Client: The target is a helix-turn-helix transcriptional regulator from Pseudomonas. Which site does my 64-residue minibinder cover?

Target sequence: MLRDNGKPPGTTPPSPAPPATVQLTVKERQVLEWVAIGKSAWEISRIQGCSEATVHFHTSNIRRKFGVTSLKAALVMAIRQGVILVE

Starting binder: SELEEVLEEIEFRTSLVEGAVKKGEVDEDFLEAIENGYNTVENPLLKKNYAMLVRIAKAVLAAQ

This is the structural model for those sequences.
Amino acid sequence: MLRDNGKPPGTTPPSPAPPATVQLTVKERQVLEWVAIGKSAWEISRIQGCSEATVHFHTSNIRRKFGVTSLKAALVMAIRQGVILVE
Amino acid sequence: SELEEVLEEIEFRTSLVEGAVKKGEVDEDFLEAIENGYNTVENPLLKKNYAMLVRIAKAVLAAQ
Repeated sequence: MLRDNGKPPGTTPPSPAPPATVQLTVKERQVLEWVAIGKSAWEISRIQGCSEATVHFHTSNIRRKFGVTSLKAALVMAIRQGVILVE
Repeated sequence: SELEEVLEEIEFRTSLVEGAVKKGEVDEDFLEAIENGYNTVENPLLKKNYAMLVRIAKAVLAAQ
């Protein structure tokens, strides 16, 4: 037991849990993964079998969930938070 | 400002639904996307906006 007495002998290891991870639906995650690859909303709509309007609504939900105004910013945050993995 | 950003989001989403109605693009996938937004949003203005859009999308689907 190392109680955190404000102190430093050794180490205060960083918490391994980054708990503030945004929760995306399956469809939202898939859309954002295609955005990371560089697909347009039209291309995503064809791949996903839905309308472009549906894709735009997904990207709107994604931006709101990350609290950003651009999809590019949402993508960056998603990668940093480990919500999506880009290989 | 935060309020301006919320109002812009409301206008954007309302325009998406209007466009989808005009183009005949309201389907079950579109409704599901709107409903997810409703279920996850905490801001009262956004929640009210999503609720209105859900009702519109449901009405359009029922009429098709």

Consultant: A mostly helical surface around target F57, whose ring meets binder R13 and L16 from helix 1, F30, A33 and I34 from helix 2, and Y50 and L53 from helix 3. Polar target residues surround it, including K27, T54, S60, N61, R64 and K65. All structures and binding effects here are computed, with no experimental test behind them.

Client: Does the binder variant L16→K + V17→L bind more tightly than the start?

Consultant: No, it is predicted to bind far less tightly. L16 lies against target H56 and F57, and V17 grazes F57; the variant has no reliable placement. A charge beside that ring is plausibly costly, but the replacements cannot be judged separately.

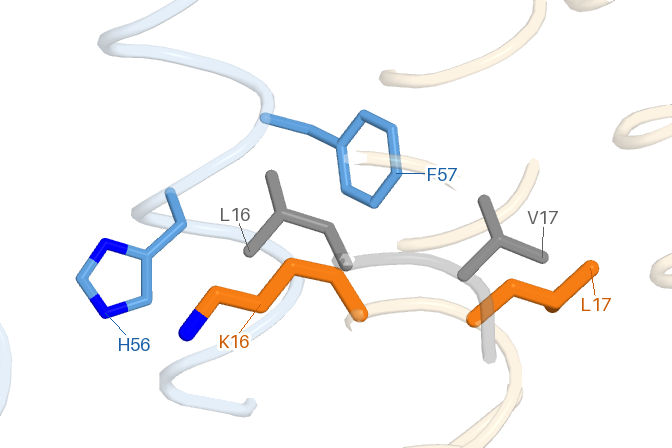
L16→K + V17→L beside target H56 and F57, with old side chains gray, new ones orange and target residues blue. The close-ups each come from a single predicted structure, whose polar contacts are dashed; a bond that most other predictions lack is treated as absent in the text.

Client: Is F30→T + G37→N harmful or helpful to the complex?

Consultant: Very harmful, in the prediction. F30 covers target A53, T54 and F57, while G37 skims target N61 and R64. No dependable bound arrangement emerges afterward. Threonine may cover too little, asparagine may crowd the interface, or both.

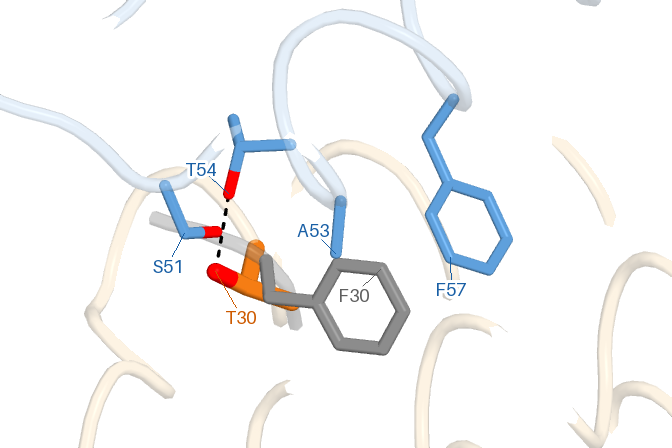
F30→T with target S51, A53, T54 and F57.

Client: Does F12→Y + D29→E tend to improve or spoil binding?

Consultant: It greatly improves predicted binding and becomes the best design so far. F12 only brushes the target, whereas Y12 rests on its S60. D29 forms a salt bridge with target K27; the longer E29 lies along K27 and T54 and hydrogen-bonds to H58. Binder Y50 also gains packing against target R64. Extra reach may help, though neither replacement can be credited alone.

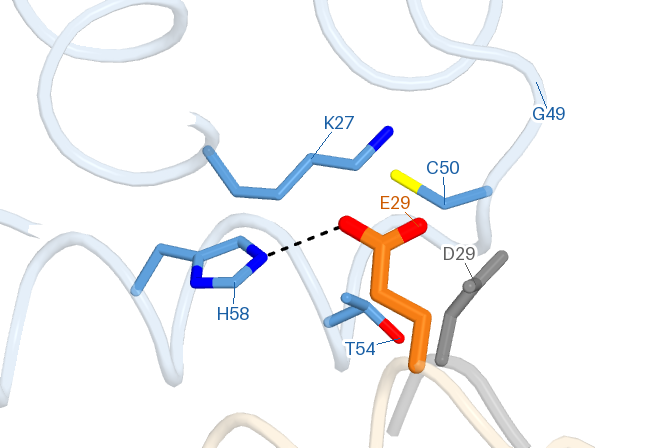
D29→E with target K27, C50, T54 and H58.

Client: With those carried forward, does A20→V tighten binding?

Consultant: No, modelled binding is much weaker. In helix 1, A20 grazes target A53, and valine only adds a light touch on S51. Some contacts appear elsewhere, but binder Y12 and A33 lose packing and T40 loses a hydrogen bond to target R64. The branched side chain may shift the binder's seating.

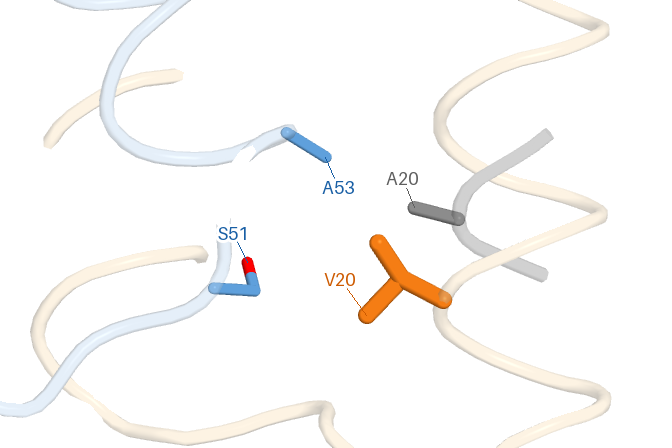
A20→V with target S51 and A53.

Client: Does N36→R harm or help the complex?

Consultant: It is expected to harm it severely. N36, in helix 2, sits against target T25 and hydrogen-bonds to K65. With arginine, the binder's position is uncertain. Replacing a hydrogen-bond acceptor with a positive charge beside lysine could explain that.

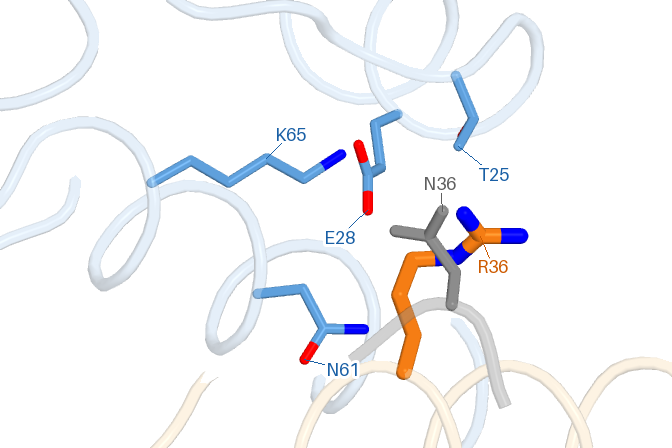
N36→R with target T25, E28, N61 and K65.

Client: Would F30→L improve or spoil binding?

Consultant: It improves computed binding and is carried forward. Leucine keeps phenylalanine's packing on target T54 and F57 but gives up A53. Binder V17 now settles against F57, while Y12 and Y50 lose packing on target S60 and R64, respectively. A smaller hydrophobic group may let the helices close better around the ring.

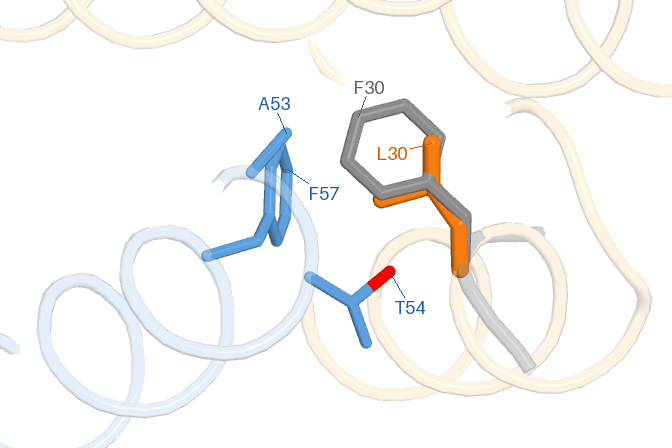
F30→L with target A53, T54 and F57.

Client: Does L53→N bind more tightly than the best design so far?

Consultant: No, far less tightly, by prediction. L53 presses on target F57 from helix 3, while asparagine hardly reaches it. A polar amide is probably a poor lining for this hydrophobic pocket.

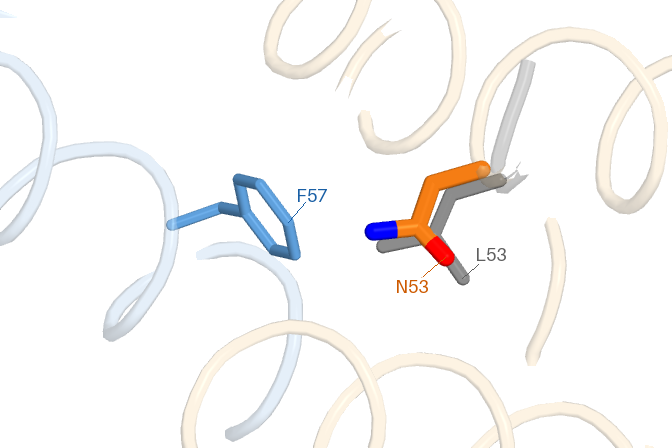
L53→N with target F57.

Client: Is L30→Q harmful or helpful?

Consultant: Strongly harmful in the model. Leucine contacts target T54 and F57, and the glutamine variant has no trustworthy bound structure. Alongside the earlier threonine-containing variant, this suggests that position 30 needs a substantial nonpolar side chain.

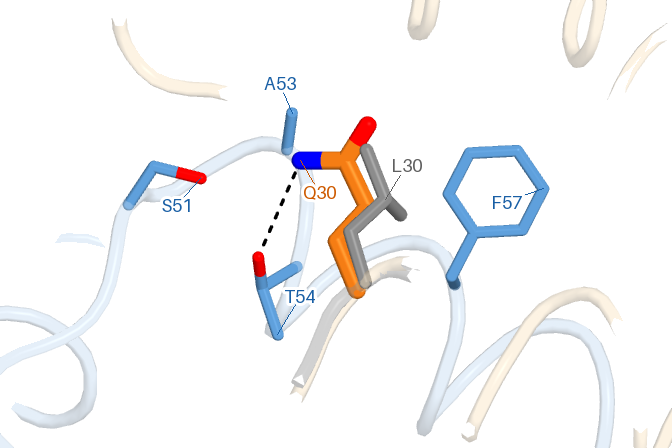
L30→Q with target S51, A53, T54 and F57.

Client: Tell me whether E9→G tends to improve or spoil binding.

Consultant: It spoils predicted binding badly. Neither residue holds a steady target contact here, and binder Y12 and Y50 even regain packing, so the contacts do not explain it. Glycine's flexibility might destabilize helix 1.

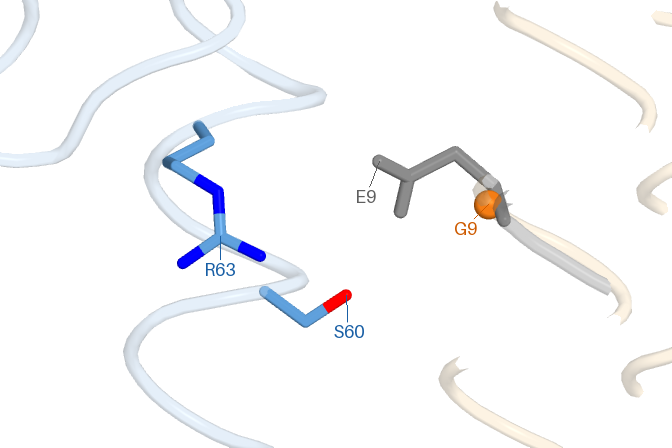
E9→G with target S60 and R63.

Client: Does G37→S give a tighter complex?

Consultant: No, a much looser one is predicted. Where glycine skims target N61 and R64, serine hydrogen-bonds to N61, and binder R13 gains bonds too. However, binder Y50 loses its packing on target F57 and its hydrogen bonds to N61 and R64. Even a small side chain here seems to take room that Y50 needs.

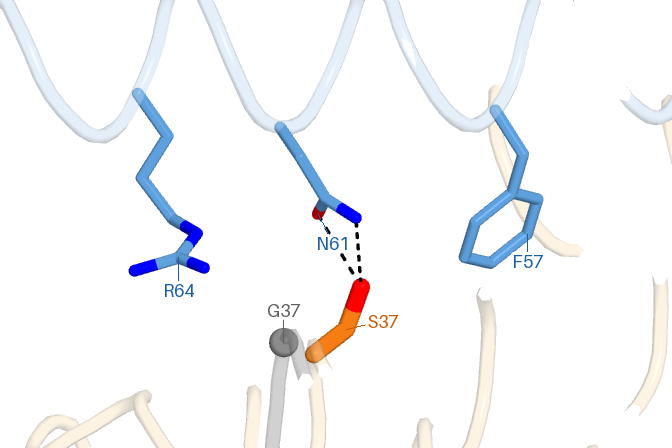
G37→S with target F57, N61 and R64.

Client: Would E25→Y + I34→W harm or help?

Consultant: It does great harm to the modelled complex. E25, in a binder loop, rests on target S51, and I34 meets target F57. The variant cannot be placed with confidence. Tryptophan may overfill the pocket, although the tyrosine could also be responsible.

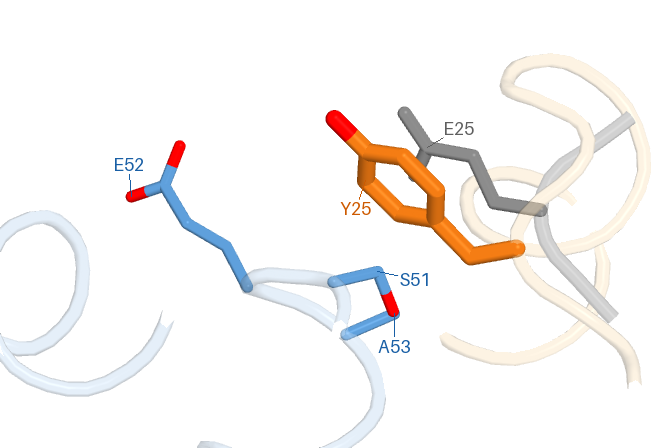
E25→Y with target S51, E52 and A53, the variant laid onto the earlier design's pose.

Client: Is Y12→E likely to improve or spoil binding?

Consultant: It is predicted to spoil it considerably. Y12 at this stage only brushes target H56, S60 and R63. Glutamate makes a salt bridge with R63, and binder R13 gains contacts with S60, but binder Y50 loses its hydrogen bond to target R64. The new charge pair may draw the interface out of alignment.

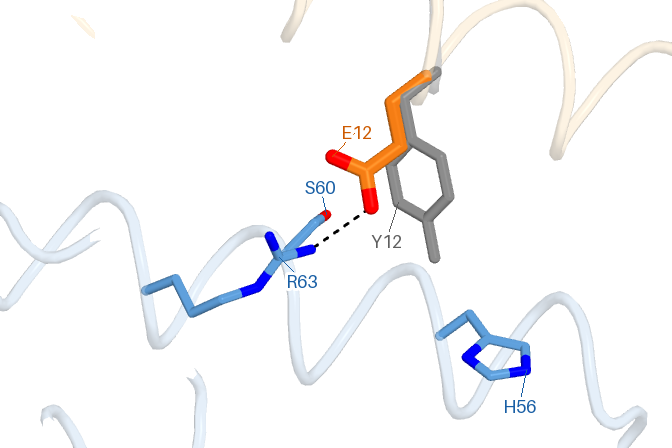
Y12→E with target H56, S60 and R63.

Client: Does L16→F + V17→D hold the target more tightly?

Consultant: No, its expected hold is far weaker. Both original residues now lie against target F57, with L16 also on H56, and the variant finds no convincing fit. Burying aspartate is probably costly and phenylalanine may be too bulky, but their effects are not separated.

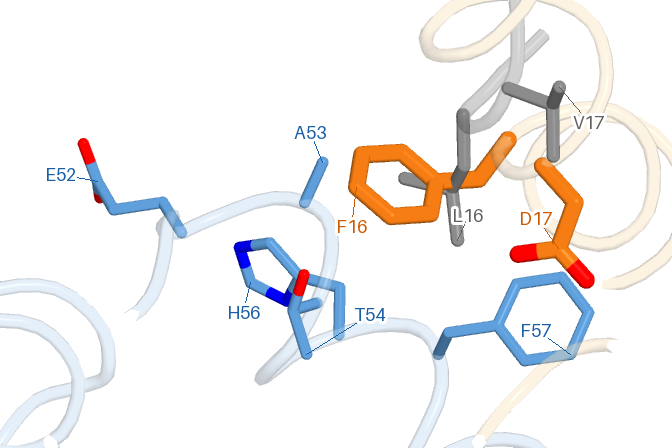
L16→F + V17→D with target A53, H56 and F57, the variant laid onto the earlier design's pose.

Client: Is K48→A harmful or helpful?

Consultant: Helpful, according to the prediction, so it is kept. Neither residue at this helix 3 position steadily contacts the target. Elsewhere, binder Y12 and R13 gain packing on target S60, and R13 hydrogen-bonds to its backbone. The benefit is presumably indirect, perhaps through alanine's preference for helices.

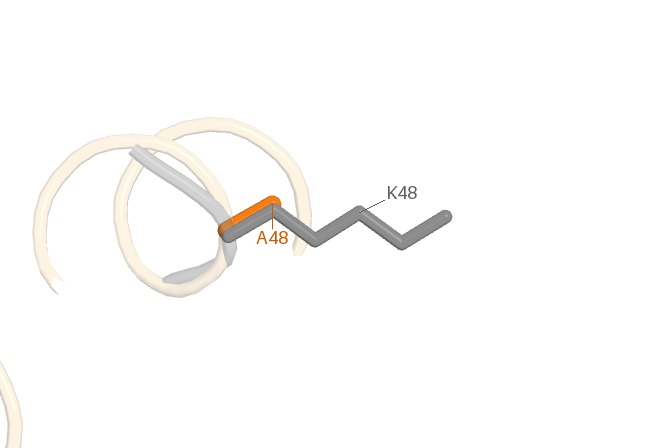
K48→A, with no target residue close enough to be drawn.

Client: Does E9→G + N36→Y improve or spoil that design?

Consultant: It sharply spoils computed binding. In the best design so far, E9 forms a salt bridge with target R63, which glycine loses. Y36 keeps asparagine's contacts with target T25 and K65 and adds packing on E28 and K65, but binder R13 loses its hold on target S60. Glycine is the suspect, given its earlier result; tyrosine's own effect is unknown.

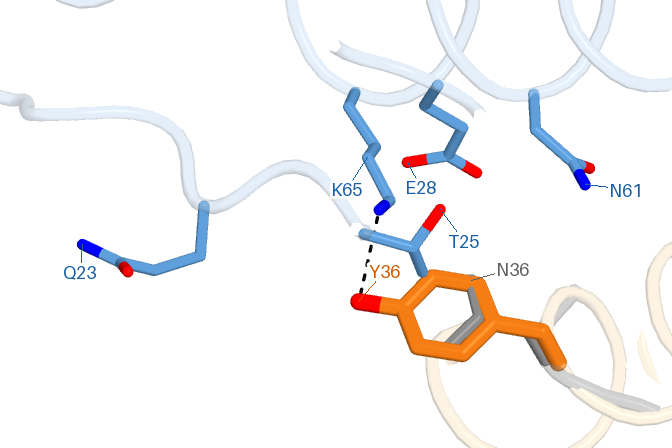
N36→Y with target T25, E28, N61 and K65.

Client: Does the E9→F variant bind more tightly?

Consultant: No, much less tightly in the model. The salt bridge to target R63 gives way to glancing contacts with S60 and R64. Binder T40 also loses its hydrogen bonds to R64. These losses apparently outweigh renewed packing of binder A33 on target F57 and relief of the like-charge approach between binder R13 and target R64.

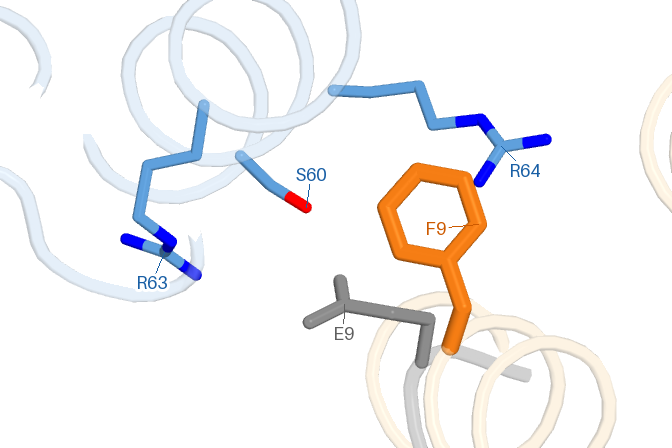
E9→F with target S60, R63 and R64.

Client: Which design is best overall?

Consultant: The one carrying F12→Y + D29→E + F30→L + K48→A, predicted to bind far better than the start.

Its sequence: SELEEVLEEIEYRTSLVEGAVKKGEVDEELLEAIENGYNTVENPLLKANYAMLVRIAKAVLAAQ

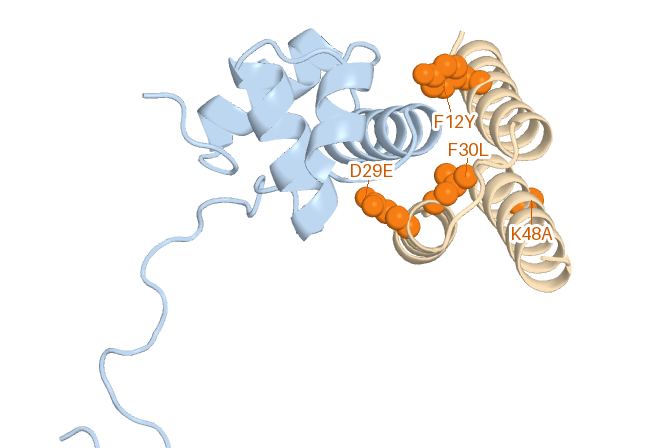
The whole final complex, with the target pale blue, the binder pale orange and side chains that differ from the start as orange spheres.

Client: What does this target want from a binder?

Consultant: The predictions favor a hydrophobic pocket for target F57, lined by binder L16, V17, L30, I34, Y50 and L53, with leucine preferred to phenylalanine at 30.

Around it, they favor matched polar partners: binder E9 for target R63, Y12 and R13 for target S60, E29 for target H58, N36 for target K65, T40 for target R64, and Y50 for target N61 and R64. Binder positions 20 and 37 do best staying small, and alanine beats lysine at 48.

They argue against polar replacements in the pocket, arginine at 36, and glycine or phenylalanine at 9. They also disfavor gaining a hydrogen bond or salt bridge at the expense of binder Y50's contacts.